Side-chain swaps in a minibinder against Acinetobacter RimI

The target is the ribosomal protein S18 acetylase RimI from Acinetobacter.

Target sequence: MFIIRPTEDKDLDPILELWENCGITRPWNHPETDFFRKMTQKDNLFLVAEKDNTVIGSIMGGYDGHRGWIHYLAVHPSHQRIGIATALMQNIERRLIAVGCPKVQLMVRADNTSVIDFYEQLDFEKIESVSLGKRLIKD

Starting minibinder: MEIFRMPATKENLQKIFREFLDLDDDPESDYYFEVLLEEIEKHPDGELEVTIDPDAPVYFELILYGPNNNPQIALNVRPDER

Predicted starting complex, target first:
């Protein structure tokens, strides 16, 4: 059994450890800052999966008024391939629907075929477009 | 896939744990029962929804909905693999 719930302030250190163990943070990232920025939004779109009072998964959702977005989908390596990532995605999709979000999007590296296959099994489709980014804050 | 929806009450939570989980006297289920009960008490007009899908990796899901059909907390159960 495990629960999915909104992230709480007490989850900071467990989430940072989870993200490090999953290898989803980079040296130039500021994951503590990302955590507090998202908590300030108070949108209930930042979720944890908890088993035995231990954070074993996370998902960071967002709705910008046009599209939903997914970031920081992570499942602890010891708990992978047992449906936790699917349950996190289904829960965030319900929350996005409840706020009137019509479509959710995410980004995956083009060479990450296993992750692409996971999302395609959840009825995600590839979008034929180019992603462009610009850094606004040098941190 | 079957979906059941009911008022979020202690009695309905007890029925769900007895009828769908069959986990009487299990310390793990007692912990999650108390976690869910604490959240139910925060939402006096809340609803519980049970989804059972034997073909899904997470075959049982219980969701507490708050006001305006907003999800609050979910319990997920997977097939026991031993």
């Amino acid at each position: 059994m495990f629960i999915i719930r909104p992230t709480e302030d007490k989850d900071l250190d467990p989430i940072l450890e989870l993200w490090e163990n999953c290898g989803i943070t980079r040296p130039w990232n500021h994951p503590e800052t990302d955590f507090f920025r998202k908590m300030t939004q108070k949108d209930n779109l930042f979720l944890v999966a908890e088993k035995d009072n231990t954070v074993i998964g996370s998902i960071m959702g967002g709705y910008d008024g046009h599209r939903g977005w997914i970031h920081y989908l992570a499942v602890h390596p010891s708990h992978q391939r047992i449906g936790i990532a699917t349950a996190l995605m289904q829960n965030i999709e319900r929350r996005l629907i409840a706020v009137g979000c019509p479509k959710v999007q995410l980004m995956v590296r083009a060479d990450n075929t296993s992750v692409i296959d996971f999302y395609e099994q959840l009825d995600f489709e590839k979008i034929e477009s180019v992603s462009l980014g610009k850094r606004l804050i040098k941190d | 896939m079957e979906i059941f929806r009911m008022p979020a009450t202690k009695e309905n939570l007890q029925k769900i744990f007895r009828e769908f989980l069959d986990l009487d006297d299990d310390p793990e289920s007692d912990y999650y029962f108390e976690v869910l009960l604490e959240e139910i008490e925060k939402h006096p007009d809340g609803e519980l929804e049970v989804t059972i899908d034997p073909d899904a990796p997470v075959y049982f899901e219980l969701i507490l909905y708050g006001p305006n059909n907003n999800p609050q907390i979910a319990l997920n159960v997977r097939p026991d693999e031993r």

All structures and outcomes here are computed by a structure prediction model, not measured, and real binding may differ.

1. E28Q with Y32F is predicted to destabilize the complex. Binder E28, in helix 2, trades its salt bridge to target K51 and its hold on M1 for hydrogen bonds to D52. Without a hydroxyl, binder F32 still packs but cannot hydrogen-bond to the backbone of target M1 and D52. Either loss could matter, and the starting design remains the incumbent.

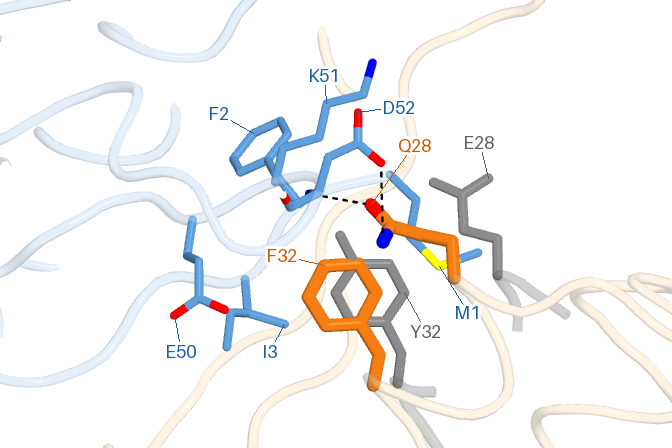
Y32F and E28Q beside target M1, K51 and D52, with old side chains in gray, new ones in orange and target residues in blue. Throughout, dashed lines are the polar contacts of just the one model drawn; the description keeps to bonds found in a majority of the models.

2. Together, F20Y, N76V and R78L are predicted to stabilize the complex greatly. In binder strand 4, V76 keeps the backbone pairing with target F2 and adds packing against I4 and A87. Binder L78 lies against target F2, R81 and G83, and removes a positive charge near target K51. Better nonpolar packing and less repulsion are plausible causes, since binder Y20 makes no lasting contact. This design becomes the incumbent.

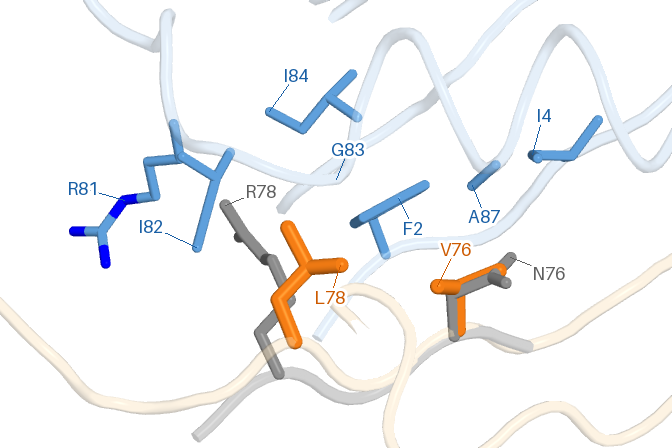
R78L and N76V among target F2, I4, R81, G83 and A87.

3. The design with Y32F, I63L, L75F and R82I is predicted to destabilize the complex. Binder position 32 again forfeits its hydrogen bonds, and L63, in strand 3, only grazes target R94, where isoleucine packed. Binder F75 meets target M1 as leucine did, while I82 stays clear. New salt bridges to target R81 apparently do not compensate, and the incumbent stays.

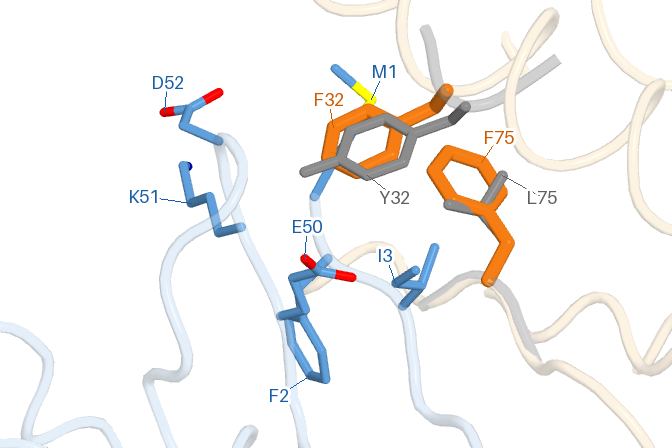
Y32F and L75F near target M1, F2, I3 and D52.

4. A74G and E81A are predicted to destabilize the complex and are dropped. Binder G74 preserves the backbone hydrogen bond to target I4, and binder position 81 has no steady contact either way. Glycine may make the pairing strand too flexible, although binder Y31 also loses its hydrogen bond to target E50.

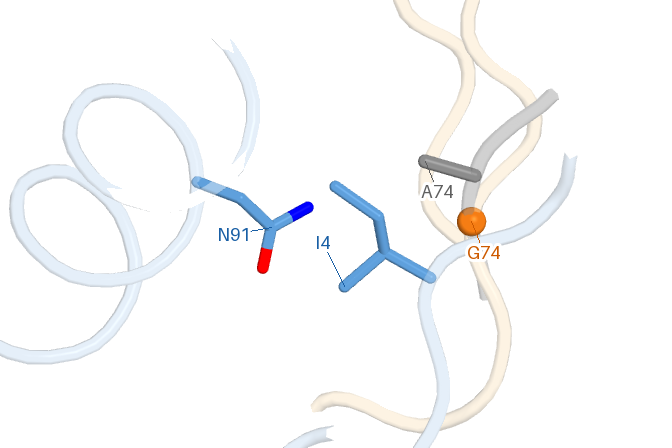
A74G beside target I4 and N91.

5. For I73W, A74F and L78V, the prediction is a strongly destabilized complex. Binder W73 covers target I3 and R5 as before, and F74 adds packing against I4 and N91. However, the shorter V78 hardly reaches target F2, and binder V58 and V76 come away from target A87. The ring at 74 may wedge the surfaces apart. The incumbent holds.

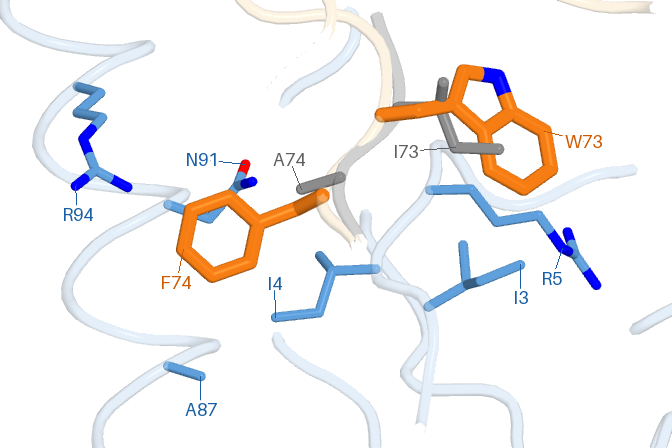
A74F and I73W with target I3, I4, R5 and N91.

6. N70S, Q72D and A74Y are predicted to destabilize the complex severely, so none is kept. Binder S70 loses a faint contact with target A98, and D72 retains the backbone hydrogen bond to target R95. Binder Y74 presses against target N91 and R94. Its added contacts bring no evident benefit, which again suggests limited room there.

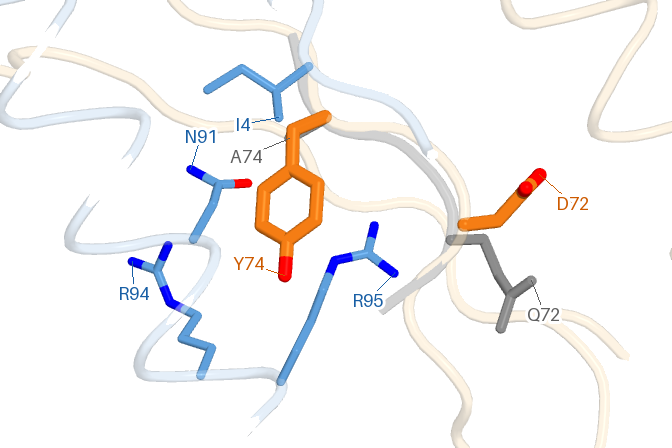
A74Y and Q72D near target I4, N91, R94 and R95.

7. Combining E28N, Y65I and L75Q is predicted to destabilize the complex sharply. No reliable binding arrangement emerges, so only the old contacts offer clues. Binder E28 paired with target K51, E28 and L75 both packed against M1, and Y65 brushed R94. Losing a charge pair and a nonpolar contact together may be too costly. The incumbent is retained.

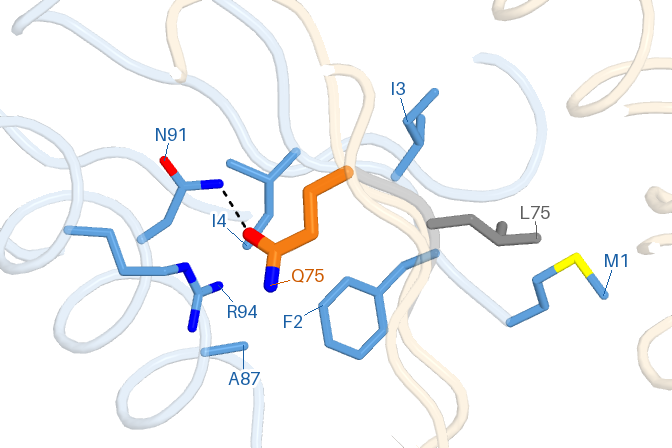
L75Q with target M1, F2, I3 and I4.

8. With V58I, I63V, D80E and E81D, predicted stability is essentially unchanged. Binder I58, in a loop, rests on target T86 and A87 just as valine did, while V63 withdraws from target R94. Both new acids in the binder's tail form salt bridges with target R81. Gains and losses may cancel, and the incumbent stays.

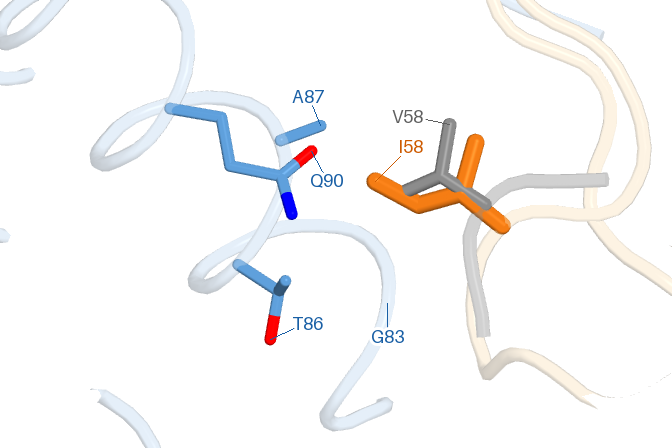
V58I beside target T86 and A87.

9. N70F with L75F is predicted to stabilize the complex. Where asparagine only skimmed target A98, binder F70 packs against N44, R95, A98 and V99, a patch whose small nonpolar residues and long arginine stem suit a ring. Binder F75 extends from target M1 to I3. Because L75F also appears in design 3, F70 seems the likelier contributor, though neither is tested alone. Both enter the new incumbent.

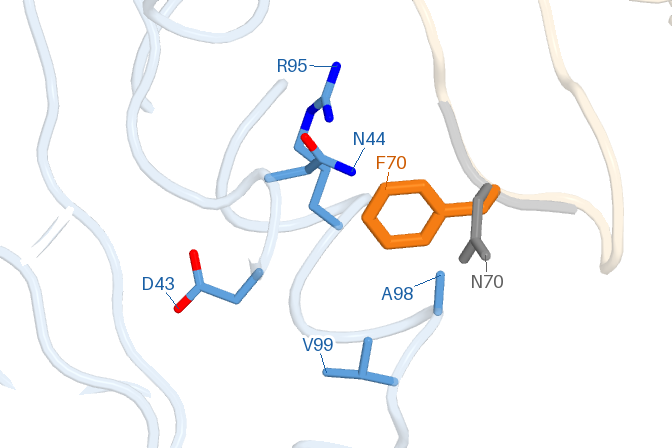
N70F against target N44, R95, A98 and V99.

10. A large destabilization of the complex is predicted for F70R, F75N and V76R, and the binder cannot be placed with confidence. The replaced side chains covered target A98 and V99, M1 and I3, and F2 and A87, respectively. Charged or polar groups are presumably expensive to bury on those surfaces. The incumbent is unchanged.

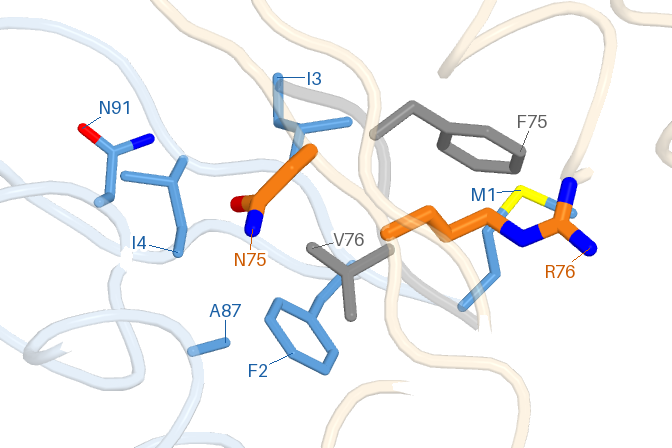
V76R and F75N with target M1, F2, I3 and A87.

11. Y32Q and I63K are predicted to destabilize the complex markedly and are discarded. Binder Y32 packed across target M1, F2 and I3 and hydrogen-bonded to M1 and D52, whereas Q32 keeps only the I3 contact. Binder E28 also loses its salt bridge to target K51. Binder K63 still lies along target R94, but the like charges probably repel.

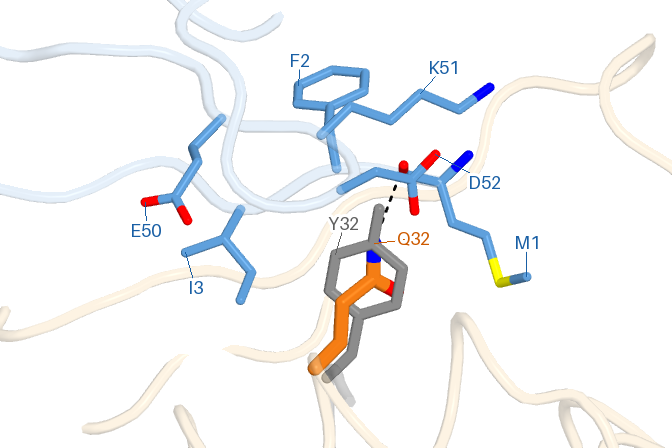
Y32Q near target M1, F2, I3 and D52.

12. Swapping in Y65R, I73N and E81L is predicted to destabilize the complex substantially. Binder N73 merely brushes target I3 and R5, which isoleucine packed against, and R65 finds no steady partner. Binder L81 touches target I82 but gives up a salt bridge to target R81 and a hydrogen bond to the M1 backbone. Both kinds of loss may contribute, and the incumbent stands.

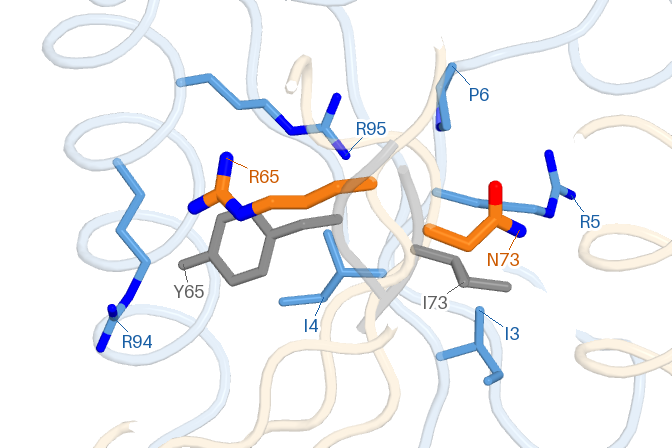
I73N and Y65R near target I3, R5 and R94.

13. The set V58T, F70N, F75S and V76A is predicted to destabilize the complex heavily. Binder T58 leaves the target helix bearing T86 and A87, N70 retains only target A98, and A76 no longer reaches A87. Binder S75 exchanges packing for a hydrogen bond to the target F2 backbone. So much lost nonpolar contact probably explains the result, and the incumbent is kept.

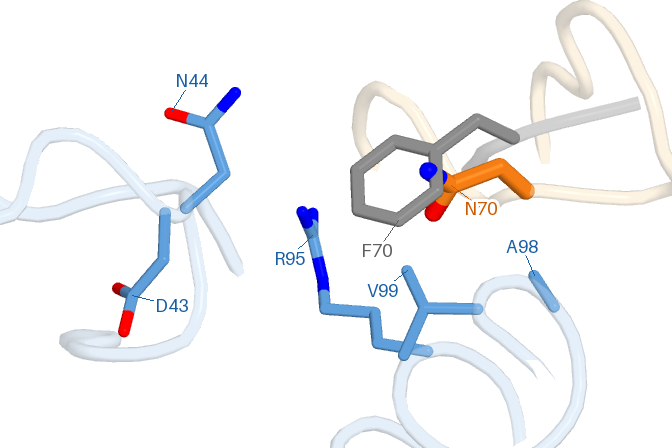
F70N beside target R95, A98 and V99.

14. Y32M, E61R, A74V and E81Y give a complex predicted to be far less stable. Binder M32 cannot supply the tyrosine's hydrogen bonds, and R61 turns a salt bridge with target R94 into a likely repulsion, despite hydrogen-bonding to Q90. Binder V74 keeps its backbone pairing, while Y81 packs against target R81 without the former charge pairing. The causes cannot be separated, and the incumbent remains.

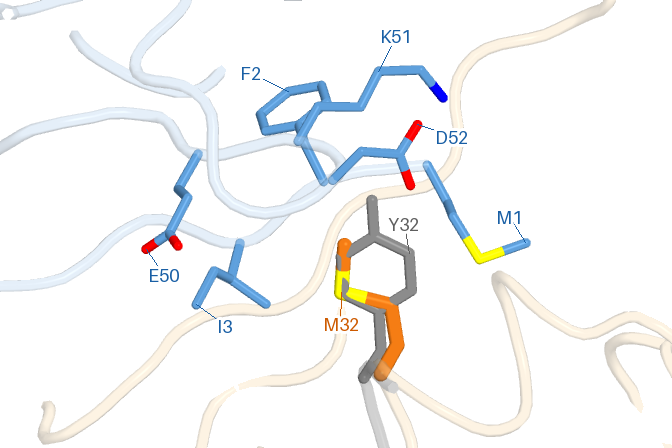
Y32M near target M1, F2, I3 and D52.

15. S29A, V35I, V77M and P79A are predicted to stabilize the complex. In binder helix 2, the longer I35 reaches target I3, which valine did not, and Y31 gains a hydrogen bond to the target N53 backbone. Binder M77 packs against target M1 as valine did, A29 still only grazes it, and A79 loses a backbone hydrogen bond to target R81. Fuller coverage of I3 may help, but no swap is isolated. All four pass into the new incumbent.

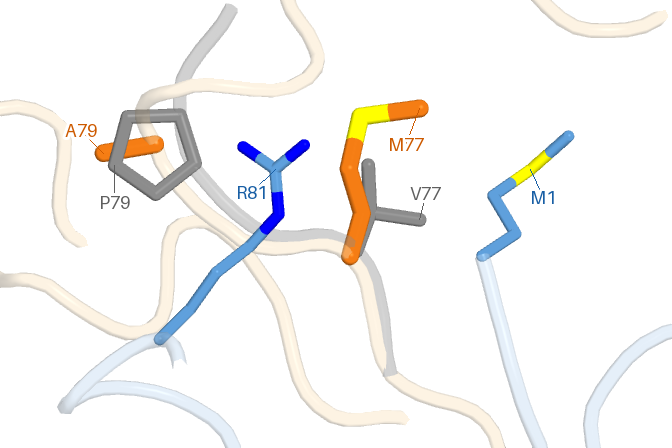
V77M and P79A with target M1 and R81.

16. T51I with P57D is predicted to leave the stability of the complex about the same. Binder I51, in strand 2, just touches target R94, and D57 rests against target I82 where proline brushed G83. These contacts appear peripheral, and the incumbent is not replaced.

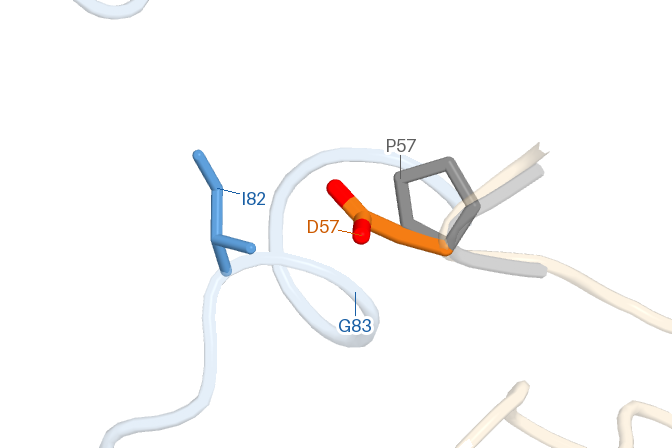
P57D near target I82 and G83.

17. Introducing D26I, F70Q and I73K is predicted to destabilize the complex. Binder I26 remains marginal to target M1, and K73 still packs against target I3 and R5. The clearest change is at binder Q70, which makes only glancing contact with target A98 and V99, so the missing ring is the likeliest cause. The incumbent stays.

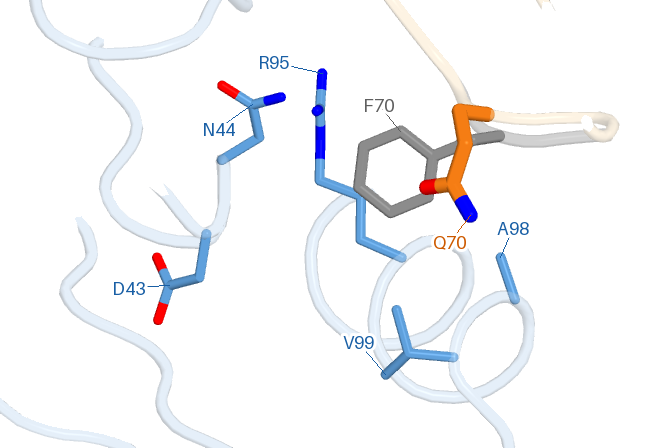
F70Q beside target N44, R95, A98 and V99.

Design 15 is the best overall, carrying F20Y, S29A, V35I, N70F, L75F, N76V, V77M, R78L and P79A. Its modelled interface is confident, and its complex is predicted to be far more stable than the starting one.

Final minibinder: MEIFRMPATKENLQKIFREYLDLDDDPEADYYFEILLEEIEKHPDGELEVTIDPDAPVYFELILYGPNNFPQIAFVMLADER

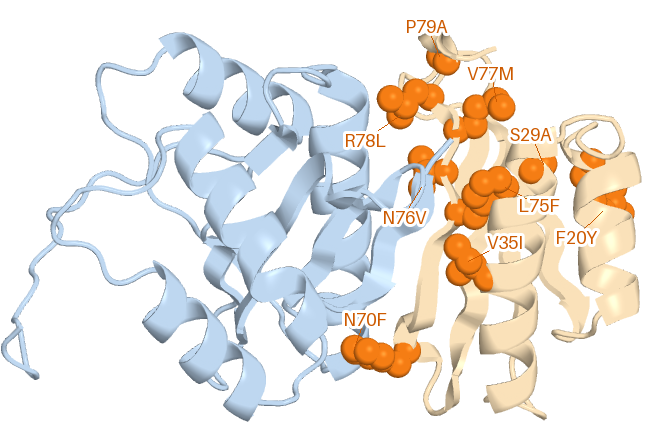
The whole final complex, with the target in pale blue, the binder in pale orange and side chains that differ from the start as orange spheres.

Against this target, the predictions favor a binder strand that pairs through positions 74 and 76 with the backbone of target I4 and F2, flanked by nonpolar side chains. These are an aromatic ring at binder 70 for target R95, A98 and V99, isoleucine at 73 and 35 for target I3, hydrophobic residues at 75 and 77 for target M1, and valine at 76 and leucine at 78 for target F2. Alanine is preferred at binder 74, where every smaller or larger replacement belongs to a design predicted to be less stable.

Around this strand, the predictions favor tyrosine at binder 32, which both packs and hydrogen-bonds, and acids at 28 and 61 facing target K51 and R94. Isoleucine suits binder 63, and an acid suits binder 81. They disfavor positive charges beside target K51 or R94, bulky rings at binder 74, and polar replacements for the strand's nonpolar contacts. Since the swaps always come in groups, each preference is an inference.